Student: A leucine in a loop beside an exposed strand marks this site on molybdenum cofactor biosynthesis protein B from an Acidobacteriota bacterium.

The target is: MTKRKLADSAAEHKAHADIRARVGIITLSSSRTLASDRSGDVIQELLESRGHEVTARKVLPDDRRRLRAAVRALVRNGKIQAIITTGGTGLAPSDVTIEAVRDMLDKELPGFNALFMFLSYPQVKSAAMLSRALAGSVGGKILFCLPGSPRACRLAMESIILPELGHALSMIGSR

The starting minibinder is: SKRQLRNDRAAIRELAKTDPVVEIYRKNGYFVFVTESGERYKIKLDGKKIEKVTAAERKEFGSED

Structure prediction before any mutation:
């Protein structure tokens, strides 16, 4: 890579790192409220530590129709660029998140789940396969669906989402 | 910011004792809180007073833009 190409890449990376996103968070839990939503708190704290803004949070039971409605409402909210869900990604019959939202996506990012599993394996070994994650674009916004544990949320946020969020939003907003 | 973190959490903890908050969003210079029972409350972004959203105000402070 030439010196000019390196400088252009560094400038492009810096420009994406300066993007401040406004984010909505949805927690799927039948037992928690906003006061007890530790995973939502972890996501919010990490977003804010990088200069992003959490403008909406909602706790929902594990219900397909309620989740789809909440996602659609955030997609229609012109002040939000990104949506992050936590919970509902296991194998129980009540774990409906992935099934509820996959067909709403304009473009799926299957590499997100692959990276999440790769990074999860050192922490939880084979148990990594028992949970699921999803990412994609929807209505001009980026959506990430994470497992419900604070550990999984921290891993995904620190290692994948925060490093790439600005770039993903830039790509979605391009022609 | 101090208003985002402190005011949001204090209001959420106060309501958690009687009618827990399940949703928060920003609208029209306020934080709006929605409880399990479906009640809505608001607090100015730089204020401390929690006010109930009245029936007349419901459209103005709804979650949609």
């Amino acid at each position: 890579m030439t010196k000019r190409k390196l400088a252009d890449s560094a400038a492009e990376h810096k420009a994406h790192a300066d993007i401040r996103a406004r984010v909505g968070i949805i927690t799927l839990s039948s037992s928690r409220t906003l006061a007890s939503d530790r995973s939502g708190d972890v996501i919010q704290e990490l977003l804010e530590s990088r200069g992003h803004e959490v403008t909406a949070r909602k706790v929902l039971p594990d219900d397909r129709r309620r989740l789809r409605a909440a996602v659609r409402a955030l997609v229609r909210n012109g002040k939000i660029q990104a949506i992050i869900t936590t919970g509902g990604t296991g194998l129980a019959p009540s774990d409906v998140t992935i099934e509820a939202v996959r067909d709403m996506l304009d473009k799926e990012l299957p590499g997100f789940n692959a990276l999440f599993m790769f990074l999860s394996y050192p922490q939880v070994k084979s148990a990594a396969m028992l949970s699921r994650a999803l990412a994609g674009s929807v209505g001009g916004k980026i959506l990430f669906c994470l497992p419900g544990s604070p550990r999984a949320c921290r891993l995904a946020m620190e290692s994948i989402i925060l490093p790439e969020l600005g770039h993903a939003l830039s790509m979605i907003g391009s022609r | 910011s101090k208003r985002q973190l402190r005011n949001d959490r204090a209001a959420i903890r106060e309501l958690a004792k009687t009618d827990p908050v399940v949703e928060i969003y920003r609208k029209n210079g306020y934080f709006v809180f929605v409880t399990e029972s479906g009640e809505r409350y608001k607090i100015k972004l730089d204020g401390k007073k929690i006010e109930k959203v009245t029936a007349a105000e419901r459209k103005e402070f709804g979650s949609e833009d």

How do they meet?

Tutor: Binder strand 1 pairs with target residues T55 to V59, while binder helix 1 reaches that leucine, L34. Every structure and outcome here is computed, with nothing measured. Replacements always refer to the binder, and the partners they touch to the target.

Student: What does I24W/R26V/E60D/E64V do? On strand 1, I24 touches L34 and R57, and R26 pairs with E53. E60 has no steady partner, and E64 grazes R76.

Tutor: This mutant is a much better predicted binder and becomes the running best. W24 adds contacts with V54, T55 and A56, while V64, in the tail, meets A73, L74 and N77. Broader packing plausibly outweighs the lost E53 salt bridge.

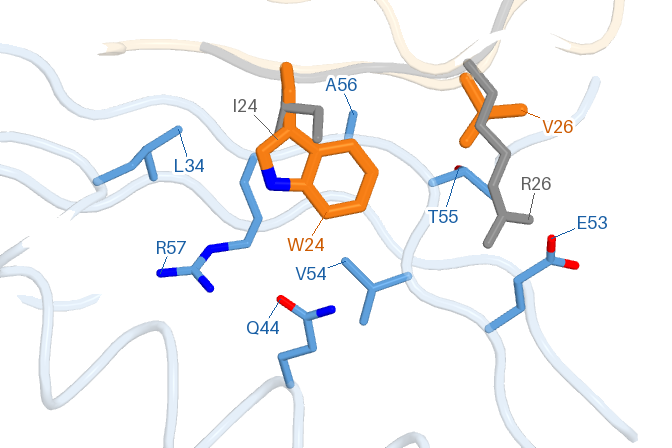
I24W/R26V is shown with old side chains gray, new ones orange, and target residues including L34 and E53 blue. In every panel, a dashed line is a polar contact in that particular model; the description keeps to bonds found in a majority of the models.

Student: And V21M/V22H/W24I/V64Y? V21 and V22 make backbone hydrogen bonds with L34 and V59, while W24 and V64 pack as described.

Tutor: It ranks far lower, with no reliable placement. Losing the tryptophan's broad face may contribute, but the replacements cannot be separated.

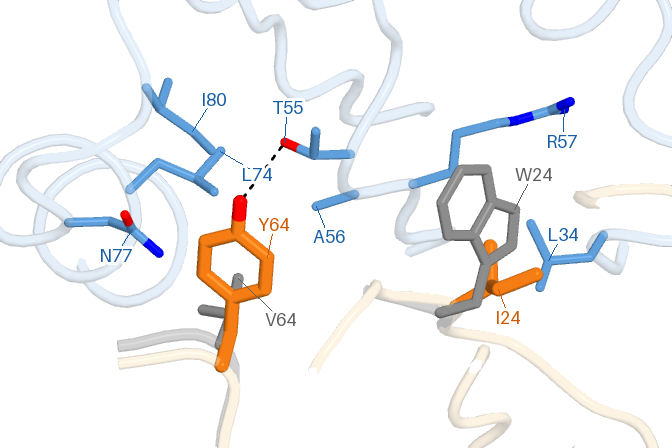
W24I/V64Y is shown near target L34, R57 and L74.

Student: What about R6L/V26T/E36Q? Helix residue R6 grazes E48, V26 rests on T55, and loop residue E36 touches T33.

Tutor: It is predicted to impair binding. T26 keeps the backbone bond to T55 without the packing, and helix 1 loses contacts with Q44, E45 and L34, suggesting a looser fit.

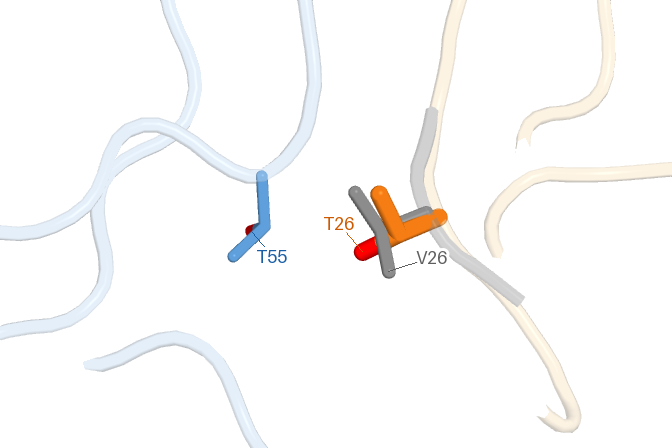
V26T is shown beside target T55.

Student: V26I/E36K/V64P alters the residues touching T55, T33 and the A73 patch. What follows?

Tutor: It is predicted to be neutral, so the running best stays. I26 still packs against T55, but K36 and the tail disengage. The contacts don't explain why that is tolerated.

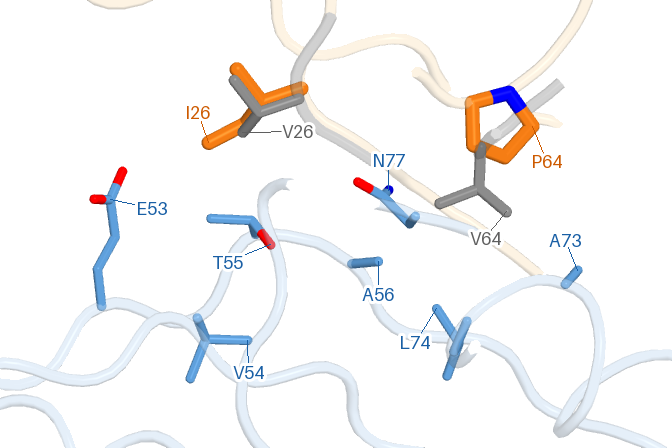
V26I/V64P appears with target T55, A73 and L74.

Student: How about R6E/D8V/R9L/E23D? R6 grazes E48, D8 hydrogen-bonds to Q44, and R9 and E23 form salt bridges with E45 and K58.

Tutor: This is a much poorer predicted binder, and its pose is uncertain. Leucine cannot pair with a charge and aspartate has less reach than glutamate, so both bridges may suffer.

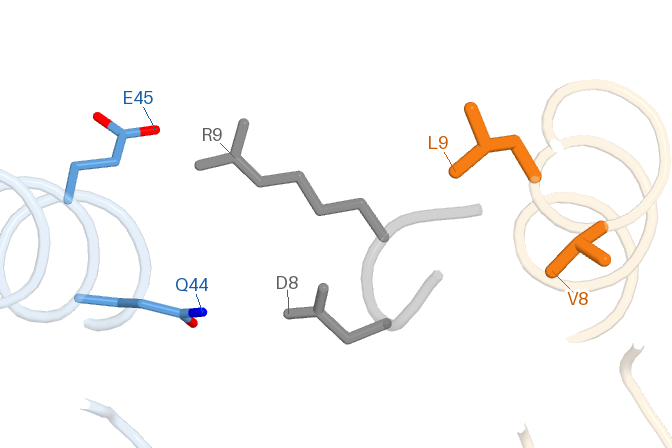
R9L/D8V is overlaid on the earlier pose near target Q44 and E45.

Student: And Y25F/V26K/A56D? Y25 touches target A56 and V26 touches T55; the binder's own A56, in helix 2, has no steady partner.

Tutor: It ranks higher and is carried forward. F25 preserves the packing, and K26 adds a salt bridge with E53. That may help, though no mutant isolates it.

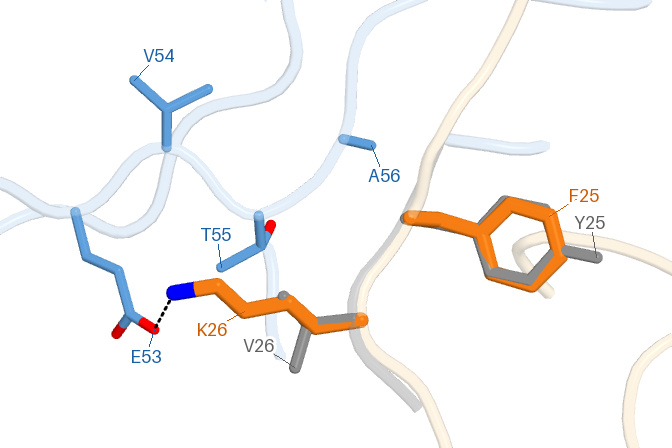
V26K/Y25F appears with target E53, T55 and A56.

Student: E23W/K26R/D65Y changes the salt-bridge partners of K58, E53 and R76. How does it fare?

Tutor: It is predicted to destabilize the complex. R26 keeps its bridge, whereas W23 and Y65 touch their partners without complementary charge, which is the likely cost.

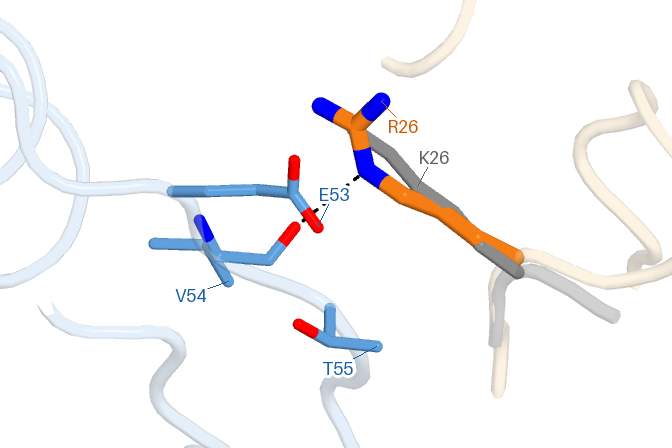
K26R is shown near target E53, V54 and T55.

Student: What of R9T/W24T/D65M? R9 pairs with E45, W24 spans L34 and the target strand, and D65 meets A73 and R76.

Tutor: The mutant ranks lower. M65 finds new packing, including K58 and L74, but two salt bridges vanish and T24 reaches only L34 and R57. Those losses probably dominate.

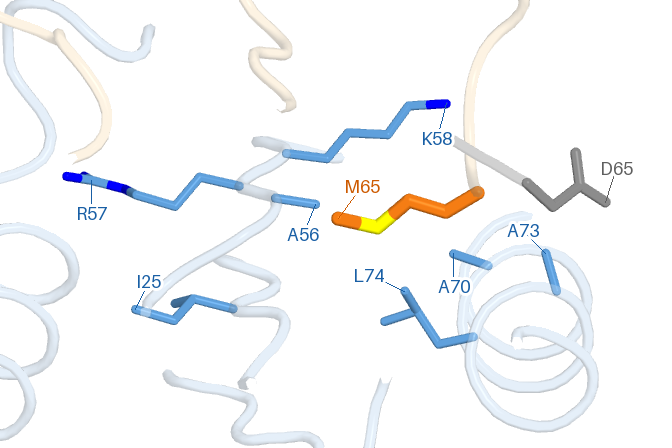
D65M is shown near target K58 and L74, with the old binder overlaid on the new pose.

Student: And D8A/W24H/K26R/I43K? D8 grazes Q44, W24 covers the strand, K26 pairs with E53, and I43, in strand 3, lacks steady contact.

Tutor: The combination is predicted to be deleterious. R26 retains the bridge, but H24 misses V54, T55 and A56, suggesting its ring is too small.

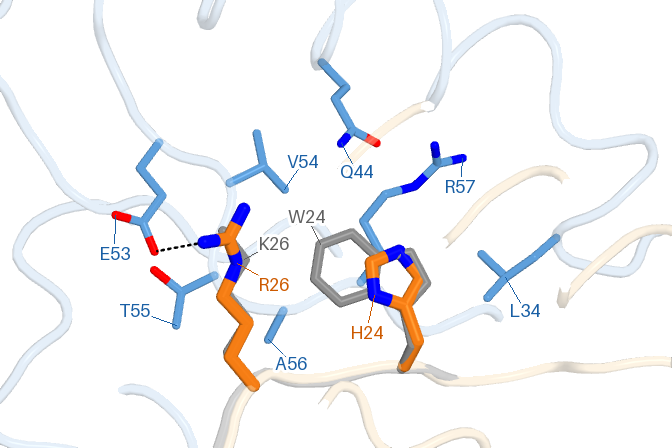
W24H/K26R appears with target L34 and E53 through R57.

Student: D8H/R9T/W24R/F25S alters residues facing Q44, E45, L34 and target A56. What happens?

Tutor: It ranks far lower and cannot be placed confidently. Removing neighboring aromatic rings along with a salt bridge may strip away too much of the interface.

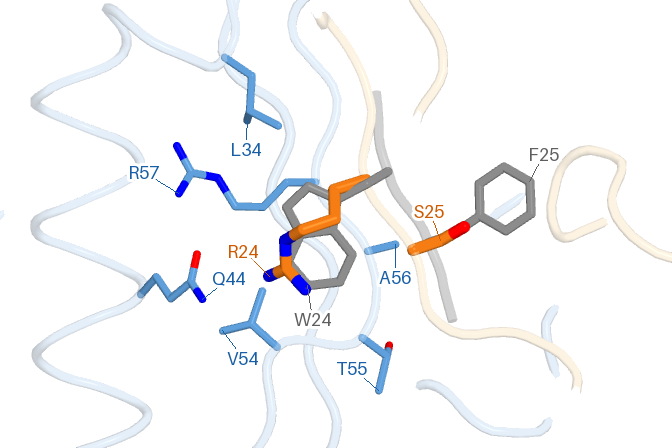
W24R/F25S is shown near target L34, A56 and R57.

Student: What about P20Q/V21K/F25I? Loop residues P20 and V21 meet T33 and L34, and F25 lies against target A56.

Tutor: Binding is predicted to be severely impaired. Proline may help shape the approach to strand 1, but there is no trustworthy pose to support that idea.

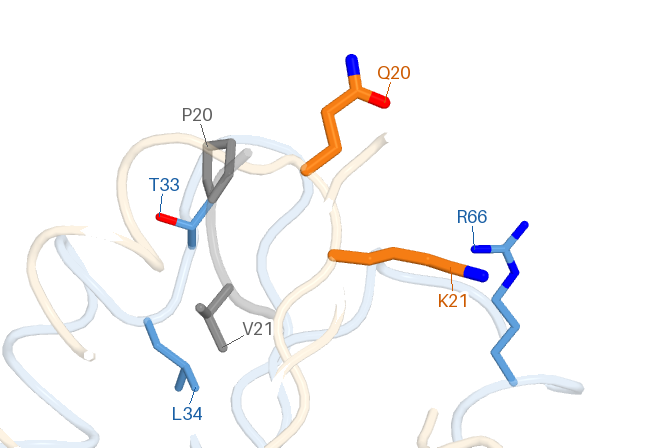
V21K/P20Q is overlaid on the earlier pose near target T33 and L34.

Student: And R9M/I12L/E23M? R9 and E23 pair with E45 and K58, while helix residue I12 sits against L34 and A35.

Tutor: It is a much poorer predicted binder. M9 and L12 lose steady contact, and M23 only packs against K58. Charge pairing and isoleucine's shape may both matter.

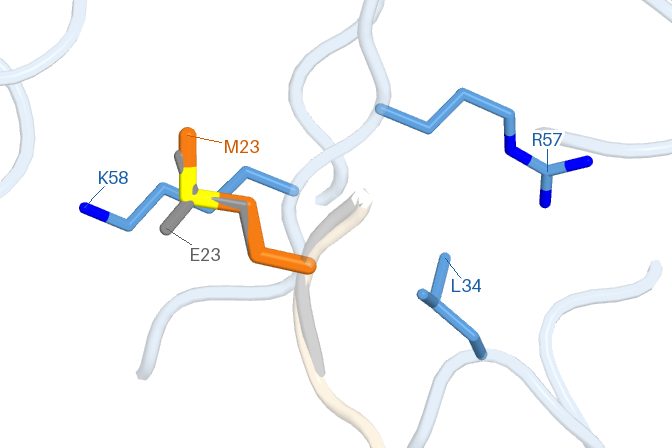
E23M appears with target L34, R57 and K58.

Student: How does W24Y/F25V/E36H/D65Y compare? W24 and F25 cover the target strand, E36 touches T33, and D65 pairs with R76.

Tutor: It is predicted to destabilize the complex greatly. Y24 hydrogen-bonds to Q44 but leaves L34, V54 and T55, while H36 and the tail let go. The new bond apparently cannot compensate.

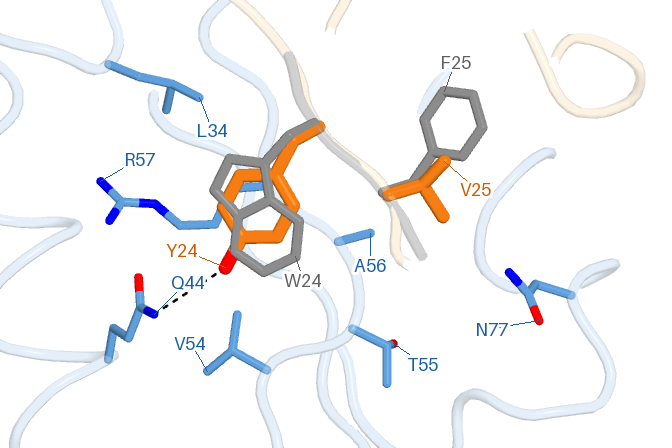
W24Y/F25V is shown near target L34, Q44 and A56.

Student: I12M/K26R/D65R changes the partners of L34, E53 and R76. What is the result?

Tutor: This mutant ranks far lower. R26 keeps its bridge, but M12 merely brushes L34, and R65 puts positive charge beside R76. Poorer packing and repulsion are plausible causes.

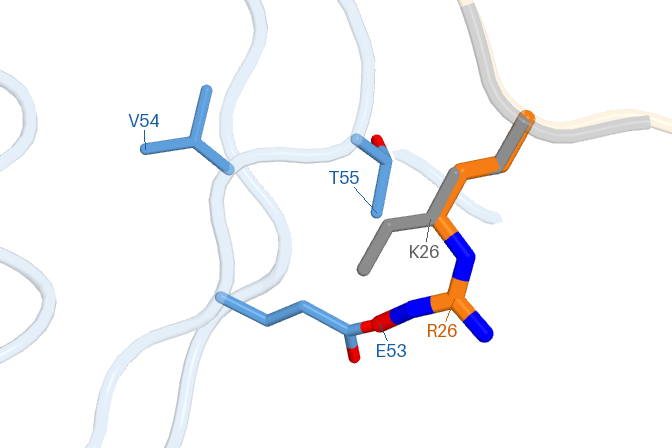
K26R appears beside target E53, V54 and T55.

Student: And K26I/E36N/V64W? K26 pairs with E53, E36 touches T33, and V64 rests on A73 and L74.

Tutor: It is predicted to be deleterious. W64 reaches more of the target, but the E53 bridge, the contact from E36 and packing by binder D65 disappear, perhaps outweighing that gain.

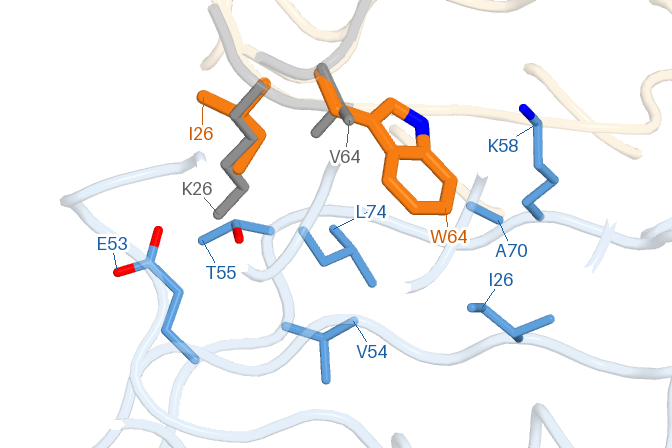
V64W/K26I is shown near target E53, K58 and L74.

Student: What about L5S/I12M/V22D? Helix residue L5 touches E48, I12 meets L34 and A35, and V22 lies against T33.

Tutor: It is a poorer predicted binder. S5 hydrogen-bonds to E48, but M12 loses A35, D22 loses T33, and binder W24 loses L34. Packing around this target loop seems important.

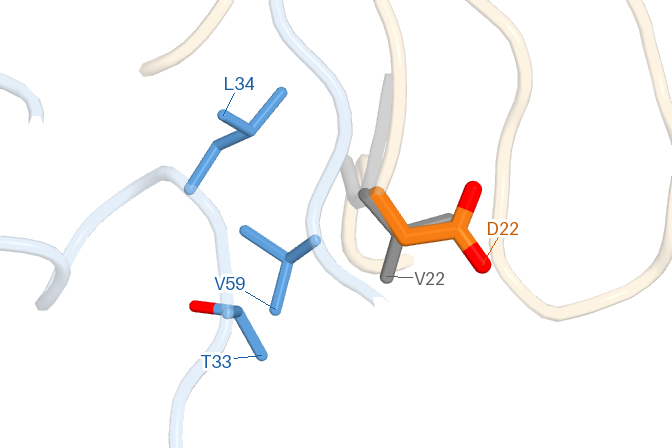
V22D appears with target T33, L34 and V59.

Student: And R3E/K26I/E36K? R3, in helix 1, has no steady partner; K26 and E36 meet E53 and T33.

Tutor: It ranks lower. E3 stays uninvolved, I26 holds T55 without the E53 bridge, and K36 leaves T33. Either loss could contribute.

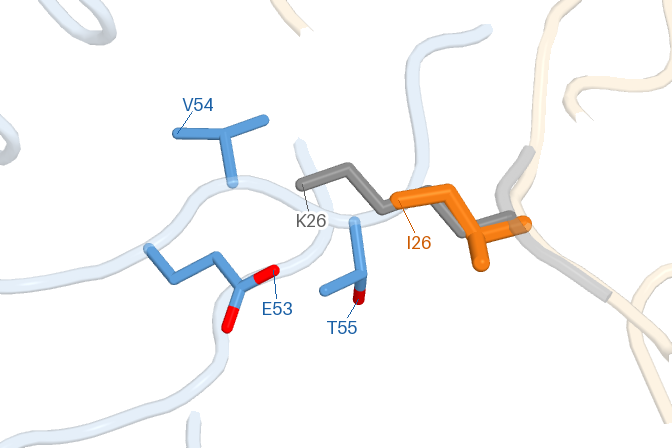
K26I is shown beside target E53, V54 and T55.

Student: How about D8L/F25Y/K26V? D8 grazes Q44, F25 touches target A56, and K26 pairs with E53.

Tutor: It is predicted to improve binding and becomes the running best. L8 still only grazes Q44, Y25 and V26 maintain strand packing, and binder R9 adds packing against E45. The E53 bridge therefore looks dispensable. Leucine suits helices better than aspartate and may steady helix 1, though the contacts don't settle the cause.

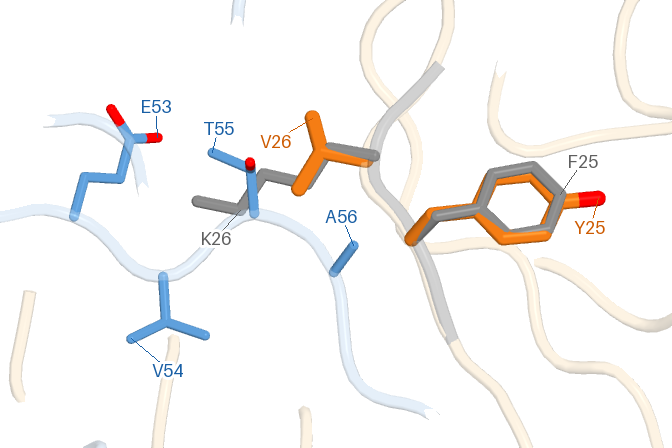
K26V/F25Y appears with target E53, T55 and A56.

Student: Which design is best overall?

Tutor: That one, which ranks far higher than the start and carries D8L/I24W/R26V/A56D/E60D/E64V.

Its sequence is: SKRQLRNLRAAIRELAKTDPVVEWYVKNGYFVFVTESGERYKIKLDGKKIEKVTADERKDFGSVD

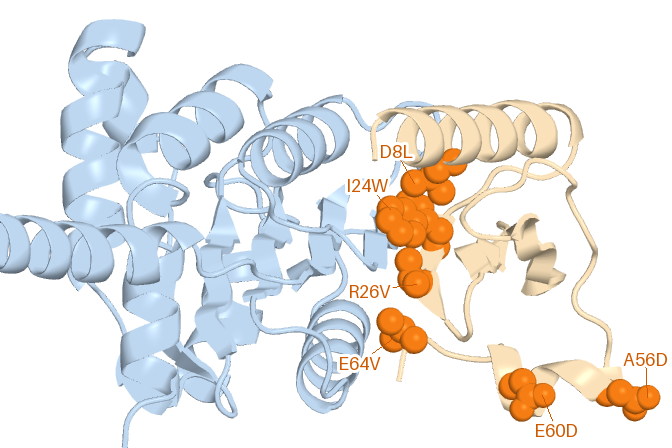
The whole complex shows the target in pale blue and the binder in pale orange, with side chains differing from the start as orange spheres.

Student: So what does this target want?

Tutor: The predictions favor backbone pairing through binder positions 22, 24 and 26, with tryptophan at 24 and an aromatic ring at 25. Position 26 accepts valine or lysine. Binder I12, P20, V21 and V22 supply nonpolar packing around the target's L34 loop.

They also favor complementary charges: binder R9 for target D41 and E45, E23 for K58, and D65 for R76. Binder V64 suits the A73 and L74 patch, although a mutant with proline there ranks about the same.

Because replacements come in groups, individual preferences remain inferences. Still, the predictions argue against shrinking binder W24, putting charges at 21 or 22, removing them at 9 or 23, or placing positive charge beside target R76.